Student: What chemical problem does this site pose for a binder?

Tutor: It mixes exposed aromatic and aliphatic side chains with charged ones, so a binder has to cover greasy surface without burying a charge unpartnered. The site is largely helical and belongs to a phosphopantetheine attachment site family protein from Yersinia pestis.

Student: The target sequence is: MEQLLCEQLQLLLNVVSIQSHDNFFALGGDSFIAIRLTSVLRRNYGVELPLWKIFSVQTIAQIALVMEPAHQSAGRIQFVEDSI

The starting binder is an antibody Fv: VH: QVQLQQSGPRLVRPSQTLSLTCAISGDSVSNTFAAWSWIRQSPSRGLEWLGRTHYIYQWRNDYAVSVKSRITVNPDTSRNQFTLQLNSVTPEDTALYYCARLGFSEYGGFEGLDYWGQGTLVTVSS VL: QSALTQPASVSGSPGQSITISCTGTSSDLGEDSEVSWYQQHPDKAPKVLLYEVSKPASGVSSRFSGSKSGNTASLTISGLQAEDQADYHCSSEKGRSGSVFGGGTKLTVL

Backbone model:
Amino acid sequence: MEQLLCEQLQLLLNVVSIQSHDNFFALGGDSFIAIRLTSVLRRNYGVELPLWKIFSVQTIAQIALVMEPAHQSAGRIQFVEDSI
Amino acid sequence: QVQLQQSGPRLVRPSQTLSLTCAISGDSVSNTFAAWSWIRQSPSRGLEWLGRTHYIYQWRNDYAVSVKSRITVNPDTSRNQFTLQLNSVTPEDTALYYCARLGFSEYGGFEGLDYWGQGTLVTVSS
Amino acid sequence: QSALTQPASVSGSPGQSITISCTGTSSDLGEDSEVSWYQQHPDKAPKVLLYEVSKPASGVSSRFSGSKSGNTASLTISGLQAEDQADYHCSSEKGRSGSVFGGGTKLTVL
Repeated sequence: MEQLLCEQLQLLLNVVSIQSHDNFFALGGDSFIAIRLTSVLRRNYGVELPLWKIFSVQTIAQIALVMEPAHQSAGRIQFVEDSI
Repeated sequence: QVQLQQSGPRLVRPSQTLSLTCAISGDSVSNTFAAWSWIRQSPSRGLEWLGRTHYIYQWRNDYAVSVKSRITVNPDTSRNQFTLQLNSVTPEDTALYYCARLGFSEYGGFEGLDYWGQGTLVTVSS
Repeated sequence: QSALTQPASVSGSPGQSITISCTGTSSDLGEDSEVSWYQQHPDKAPKVLLYEVSKPASGVSSRFSGSKSGNTASLTISGLQAEDQADYHCSSEKGRSGSVFGGGTKLTVL
């Protein structure tokens, strides 16, 4: 999952090298790149990555942990993370 | 209800700076699921995106190439507003100026420019 | 010159269906593009009708539908009503390059 994510982000961000501990937003990631990433992963690789999950984390490794196979009824896990 | 209320002068002389303010109610300028845009409309050019600001871990600004050297968009979290500053204006900058929110879906995708200010007709003339 | 090409005007009679086209380059309207449609009545701000090509905005009638094929997006208005008389704008979201718009289409209801 991390290697796929790094490869797709290298293409989308047009950068030479990405490491798993890199910050997605510091690399130039934003909502527009995240939407394209979500689309490519679903369409080409059968992977679910909702936008709100990307915005909940920072690093490529953390994003990889929240990726899911597409169309599985992986049911929304109850979110109790009110980080106040 | 999200509402955008614009304010600012309607007449600006050539070479001066055009400044407009967009006050937000019903949402936050720092909402990570939104970007805050300036768009203008004229009979000859139609709708034209100028720039925007949005917050995701840090403030990010994007500007249209045509105005990039003259434009600044600034958020103000304490007043929950954002501003347009367009320097060195010419009569070609005469237009109806709008602020608008670009919404994002939590599941991916853009929800379009879903809330607009009332518009401010700015005339640039000597 | 607008980045997206729309017909300058279209007309229809009450109860008919009309379609407004919006054509661009592959970079503006290709496979990954996010298309939105806006309705603008005289002296009013634009109002979003559709986003993500075909999804209706809140409160928008099912008479408005959208599609995209190749580099052409289409807005279809069925059951045309007098209140549909307005300008219609297509747009594509190009990420950091911002929004690009069509030149607009004036719809007249005869």

Tutor: All structures and binding effects here are a model's predictions, with no experiment behind them. H: and L: mark the binder's heavy and light chains, and target residues have no prefix. Numbering is sequential along each chain, not by an antibody scheme. Each round is compared with the parent sequence, the best design up to that point.

Student: The first replacement is L:R96E, in CDR-L3. The arginine forms a salt bridge with D30 and a hydrogen bond to the G28 backbone. What happens?

Tutor: Predicted affinity is lower, so the arginine stays. The model cannot place the glutamate reliably, but an acid would probably repel D30, and it cannot donate that hydrogen bond.

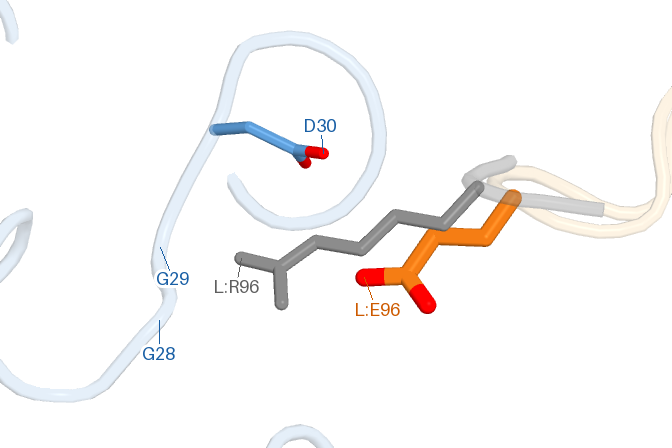
L:R96E near target G28, G29 and D30, with the old side chain gray, the new one orange and target residues blue. Only one of the repeated predictions is pictured each time, with dashes for its possible hydrogen bonds; some don't hold up in repeat predictions, and the text doesn't count them.

Student: What about L:E34F, in CDR-L1, where the glutamate only grazes I35?

Tutor: The calculation favors it, and it joins the parent sequence. The phenylalanine packs against I35, and elsewhere H:R60 gains a hydrogen bond to the G29 backbone. A nonpolar ring is probably a better neighbor for isoleucine than a charge that needs water.

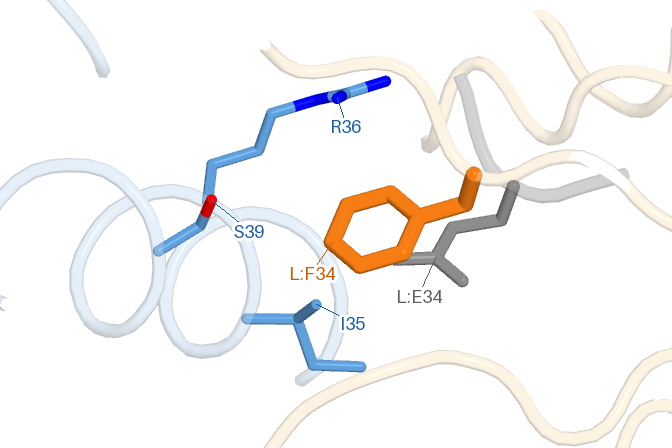
L:E34F with target I35, R36 and S39.

Student: In CDR-H1, H:F33 rests against L51, W52 and F55. How does H:F33R fare?

Tutor: It is expected to hurt and is dropped. Arginine keeps only the W52 contact, and H:E106 loses its backbone hydrogen bond with W52. H:R60 trades its G29 bond for a salt bridge with D30. A flexible, charged chain seems a poor cover for this hydrophobic patch.

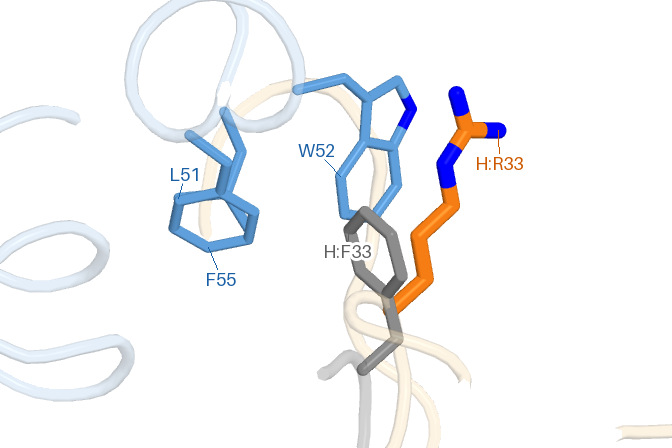
H:F33R with target L51, W52 and F55.

Student: H:Y57, in CDR-H2, lies against F25. What does H:Y57L do?

Tutor: Predicted affinity is far lower, and tyrosine stays. The leucine's position is uncertain, so the contacts cannot explain the size of the drop. Losing the pairing of aromatic rings may contribute.

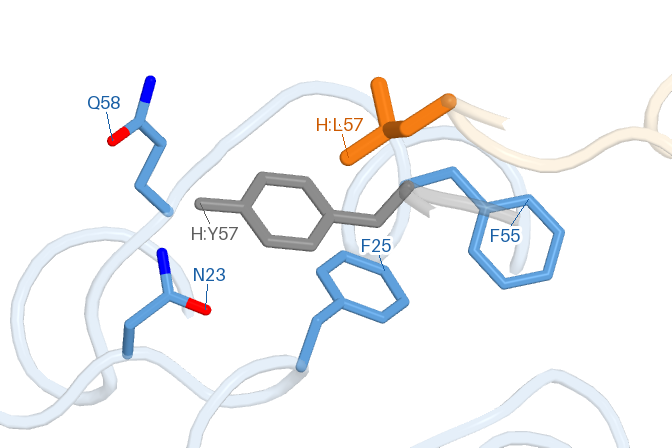
H:Y57L with target N23, F25, F55 and Q58.

Student: Suppose L:F34, now packed against I35, is changed by L:F34Q?

Tutor: That is disfavored by the calculation, so phenylalanine remains. Glutamine hardly reaches I35, and H:E106 stops packing against W52. Since a neutral polar residue also trails phenylalanine, the ring's advantage probably involves nonpolar packing as well as the absence of charge.

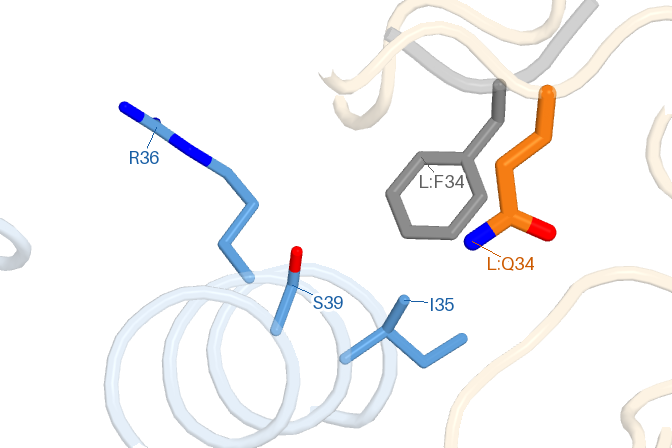
L:F34Q with target I35, R36 and S39.

Student: L:E31, in CDR-L1, lies along R43 and forms a salt bridge with it. What comes of L:E31R?

Tutor: Predicted affinity is about the same, and the parent sequence stands. The new arginine puts a positive charge near R43 but also hydrogen-bonds to N44. That bond may compensate, or water may screen the charges.

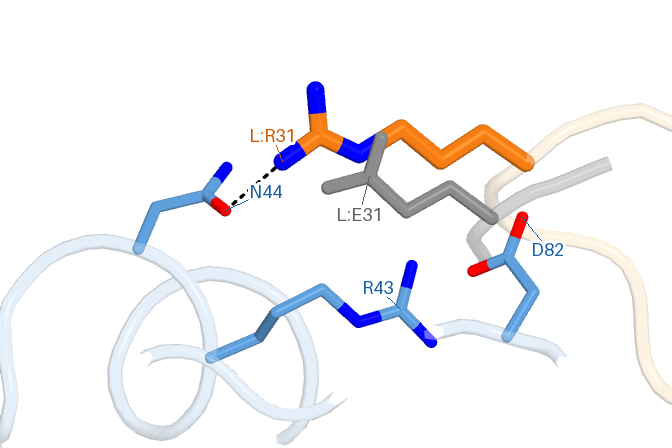
L:E31R with target R43, N44 and D82.

Student: Its neighbor L:D32 has a backbone hydrogen bond to R36 and a salt bridge with R43. And L:D32E?

Tutor: The calculation has no real preference, so aspartate stays. Glutamate keeps both interactions, adds a hydrogen bond to S39 and packs against R43. The cost of ordering a longer side chain may cancel what those contacts offer.

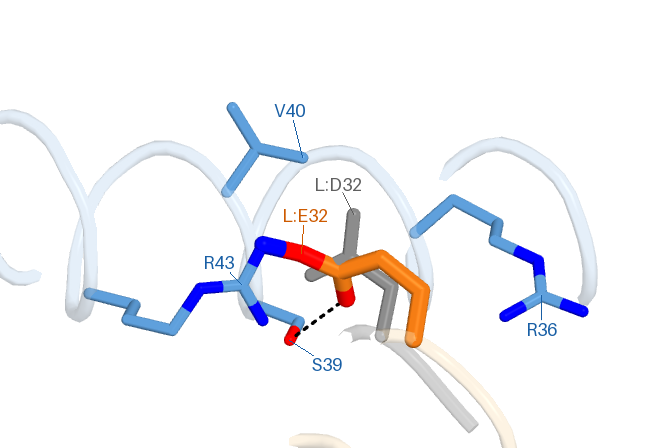
L:D32E with target R36, S39, V40 and R43.

Student: Back in CDR-H2, H:I56 touches F25, D30 and F55. What is the effect of H:I56V?

Tutor: Predicted affinity is higher, and valine is carried forward alongside L:F34. It still meets F25 and F55, while the D30 contact and the bond from H:R60 to G29 drop out of this model. The smaller branched side chain may fit more comfortably, though the contacts do not clearly explain the gain.

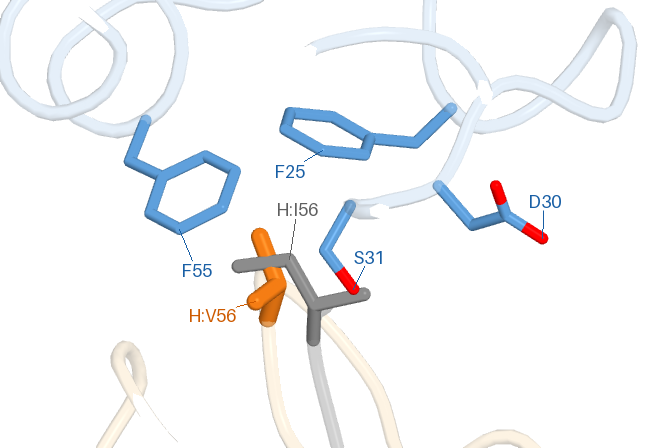
H:I56V with target F25, D30, S31 and F55.

Student: L:D32 still has its backbone bond to R36 and its salt bridge with R43. What about L:D32F?

Tutor: It is expected neither to help nor to hurt, and is not kept. The ring lies against R36, S39, V40 and R43. Broader packing seems to make up for the lost polar interactions.

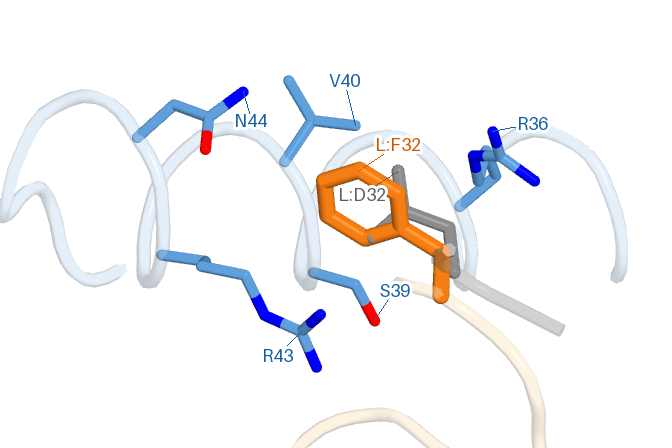
L:D32F with target R36, S39, V40, R43 and N44.

Student: In CDR-H3, H:Y107 has a backbone hydrogen bond to R42. How does the round with H:Y107L go?

Tutor: Predicted affinity is essentially level, so tyrosine remains. Leucine only skims T38, R42 and the stretch from L49 to W52, while H:Q58 gains a hydrogen bond to the F25 backbone. Either the tyrosine contributes little or that new bond offsets its loss.

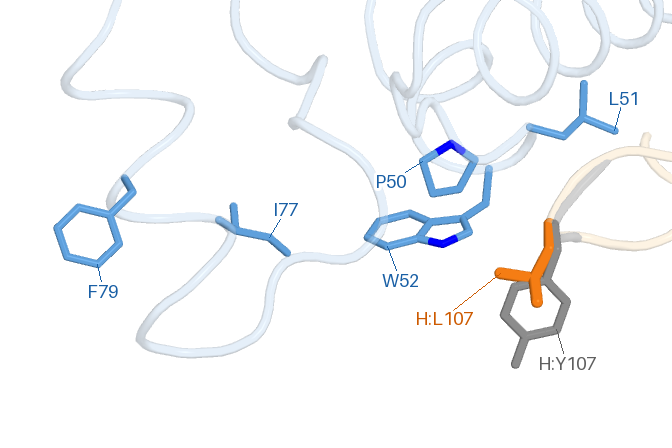
H:Y107L with target P50, L51, W52, I77 and F79.

Student: What if L:E31, with its packing and salt bridge at R43, undergoes L:E31F?

Tutor: The calculation rates the two about equally, and the parent sequence is retained. Phenylalanine still leans on R43, while L:D32 switches its salt bridge from R43 to R36. This loop appears to have alternative ways of meeting the target's arginines.

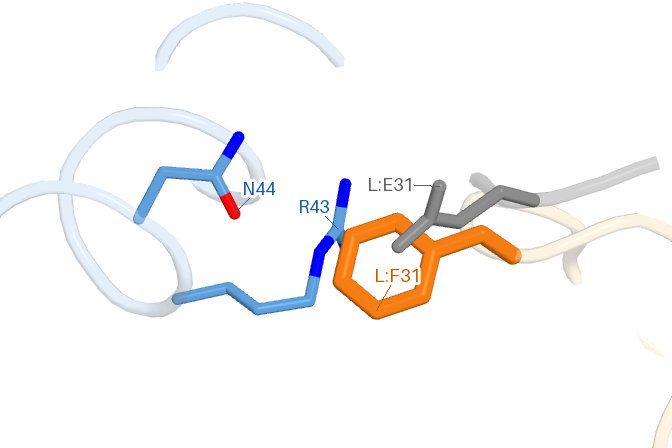
L:E31F with target R43 and N44.

Student: And L:E31D, which shortens that same partner of R43 but keeps its charge?

Tutor: Predicted affinity hardly moves, and glutamate stays. Aspartate makes only marginal contact with R43. Together with the arginine and phenylalanine results, this suggests that the salt bridge from L:E31 is worth little.

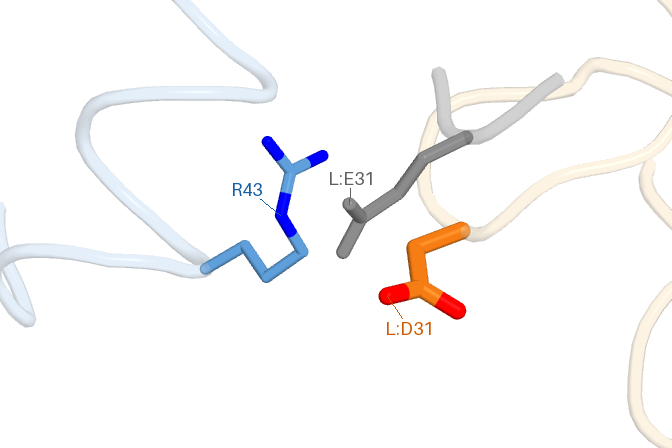
L:E31D with target R43.

Student: Returning to H:Y57 and its contact with F25, what does H:Y57G give?

Tutor: It is expected to hurt and is set aside. Glycine has no lasting contact with the target, although H:R60 regains its bond to the G29 backbone. Removing the side chain probably leaves F25 less covered and may loosen the loop.

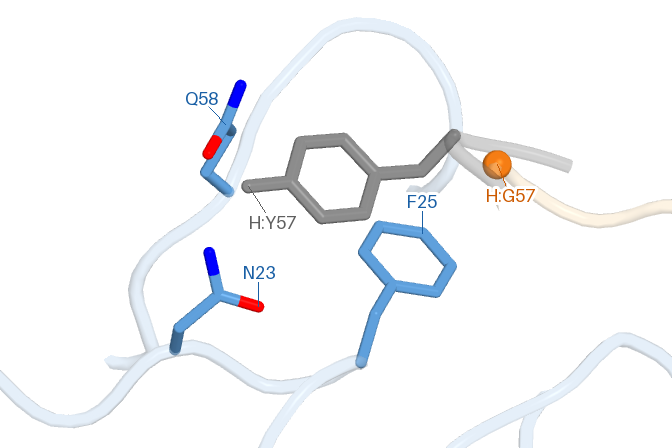
H:Y57G with target N23, F25 and Q58.

Student: H:G109, in CDR-H3, just brushes I35. What happens with H:G109I?

Tutor: There is no clear change in predicted affinity, so glycine stays. Isoleucine finds no consistent target contact, and L:E31 loses its salt bridge with R43. Added hydrophobic bulk presumably offers little unless it reaches the target.

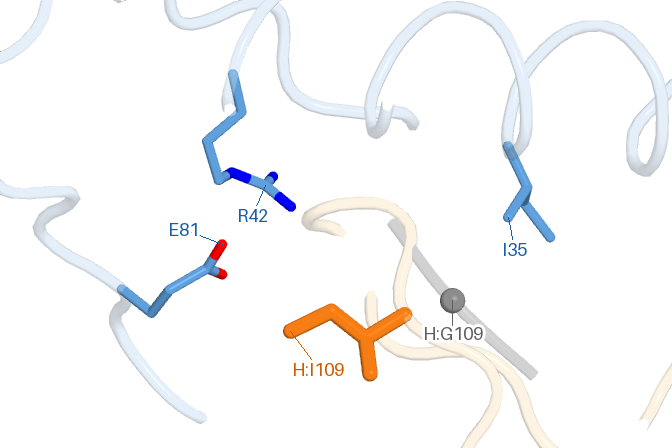
H:G109I with target I35, R42 and E81.

Student: How about H:Y57P, putting proline where tyrosine meets F25?

Tutor: The calculation disfavors it, and tyrosine is retained. Proline does touch F25, while the salt bridge between L:E31 and R43 is lost. Its small ring probably cannot stand in for an aromatic face, and it also restricts the backbone.

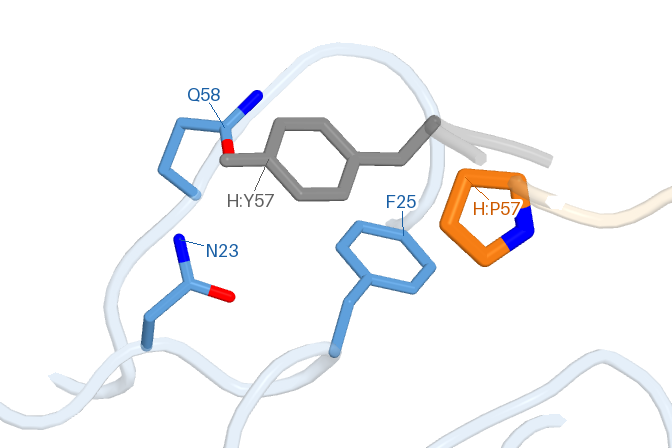
H:Y57P with target N23, F25 and Q58.

Student: H:F104, in CDR-H3, sits against S31 and I35. What follows from H:F104S?

Tutor: Predicted affinity is much lower, so phenylalanine stays. Serine makes only glancing contact with I35 and L51, and the L:E31 salt bridge goes. That bridge seems dispensable in other rounds, so the likelier cause is the gap left by the ring.

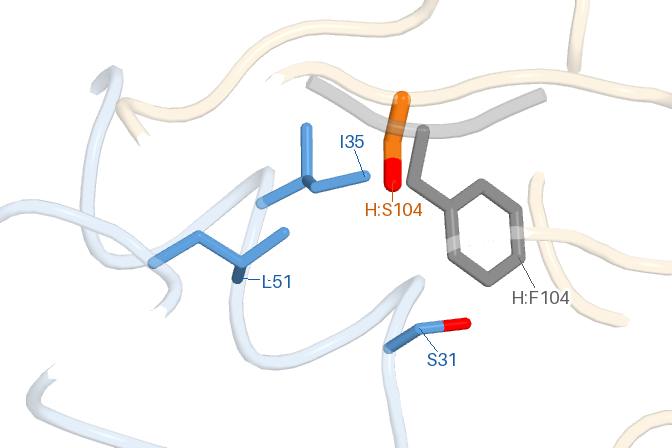
H:F104S with target S31, I35 and L51.

Student: H:Y57L comes up again, now with valine next door. With the tyrosine still against F25, how does it compare?

Tutor: It is expected to hurt, though less severely than in the earlier background, and is not kept. This time leucine settles against F25. Leucine and proline both reach F25 yet trail tyrosine, as does glycine, which suggests that the large aromatic side chain matters beyond mere contact.

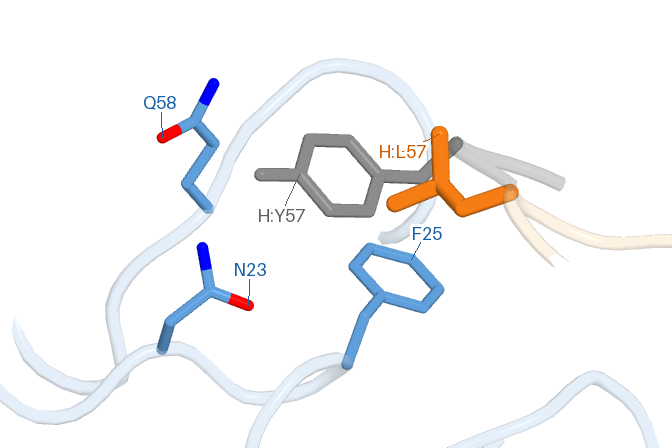
H:Y57L with target N23, F25 and Q58.

Student: H:F110, in CDR-H3, packs against F32 and I35. What does H:F110Y do?

Tutor: It is favored by the calculation and enters the parent sequence. Tyrosine keeps both contacts. Elsewhere, H:Q58 gains a hydrogen bond to the F25 backbone, and L:R96 comes against F32 as H:L102 leaves it. The hydroxyl has no evident target partner, so the benefit may come from a subtle resettling of the interface.

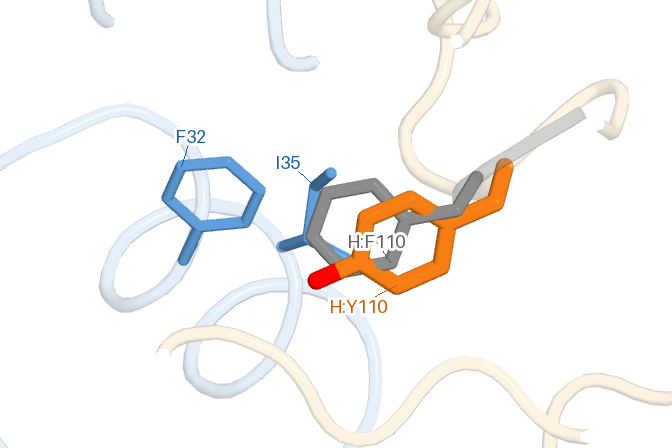
H:F110Y with target F32 and I35.

Student: Which design comes out best overall?

Tutor: The one carrying L:E34F, H:I56V and H:F110Y. Its predicted affinity is far higher than that of the start, and its interface is modelled with moderate confidence.

Its sequence is: VH: QVQLQQSGPRLVRPSQTLSLTCAISGDSVSNTFAAWSWIRQSPSRGLEWLGRTHYVYQWRNDYAVSVKSRITVNPDTSRNQFTLQLNSVTPEDTALYYCARLGFSEYGGYEGLDYWGQGTLVTVSS VL: QSALTQPASVSGSPGQSITISCTGTSSDLGEDSFVSWYQQHPDKAPKVLLYEVSKPASGVSSRFSGSKSGNTASLTISGLQAEDQADYHCSSEKGRSGSVFGGGTKLTVL

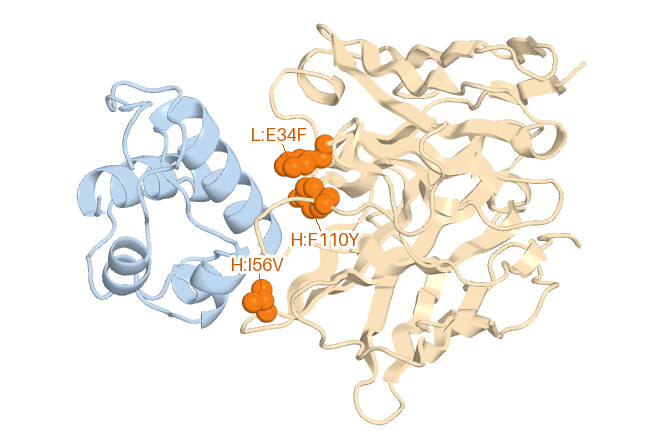
The final complex, with the target pale blue, the binder pale orange and the side chains that differ from the start as orange spheres.

Student: So what does this target want from a binder?

Tutor: The predictions chiefly favor aromatic cover for its hydrophobic surface. Around F32 and I35, that means phenylalanine at H:104 and tyrosine at H:110, with phenylalanine at L:34 also meeting I35. H:F33 covers L51, W52 and F55, and H:Y57 lies against F25. Beside it, valine is preferred to isoleucine at H:56.

Among polar contacts, the predictions favor arginine at L:96, facing D30 and the G28 backbone. The final model also pairs H:R60 with D30, H:H54 with S31, and the backbone of H:E106 with those of L51 and W52, but no replacement tests these positions. L:31, L:32, H:107 and H:109 tolerate the replacements tried, without predicted gain.

The calculation argues against an acid at L:96, glutamate or glutamine at L:34, arginine at H:33, and giving up the aromatic rings at H:57 or H:104.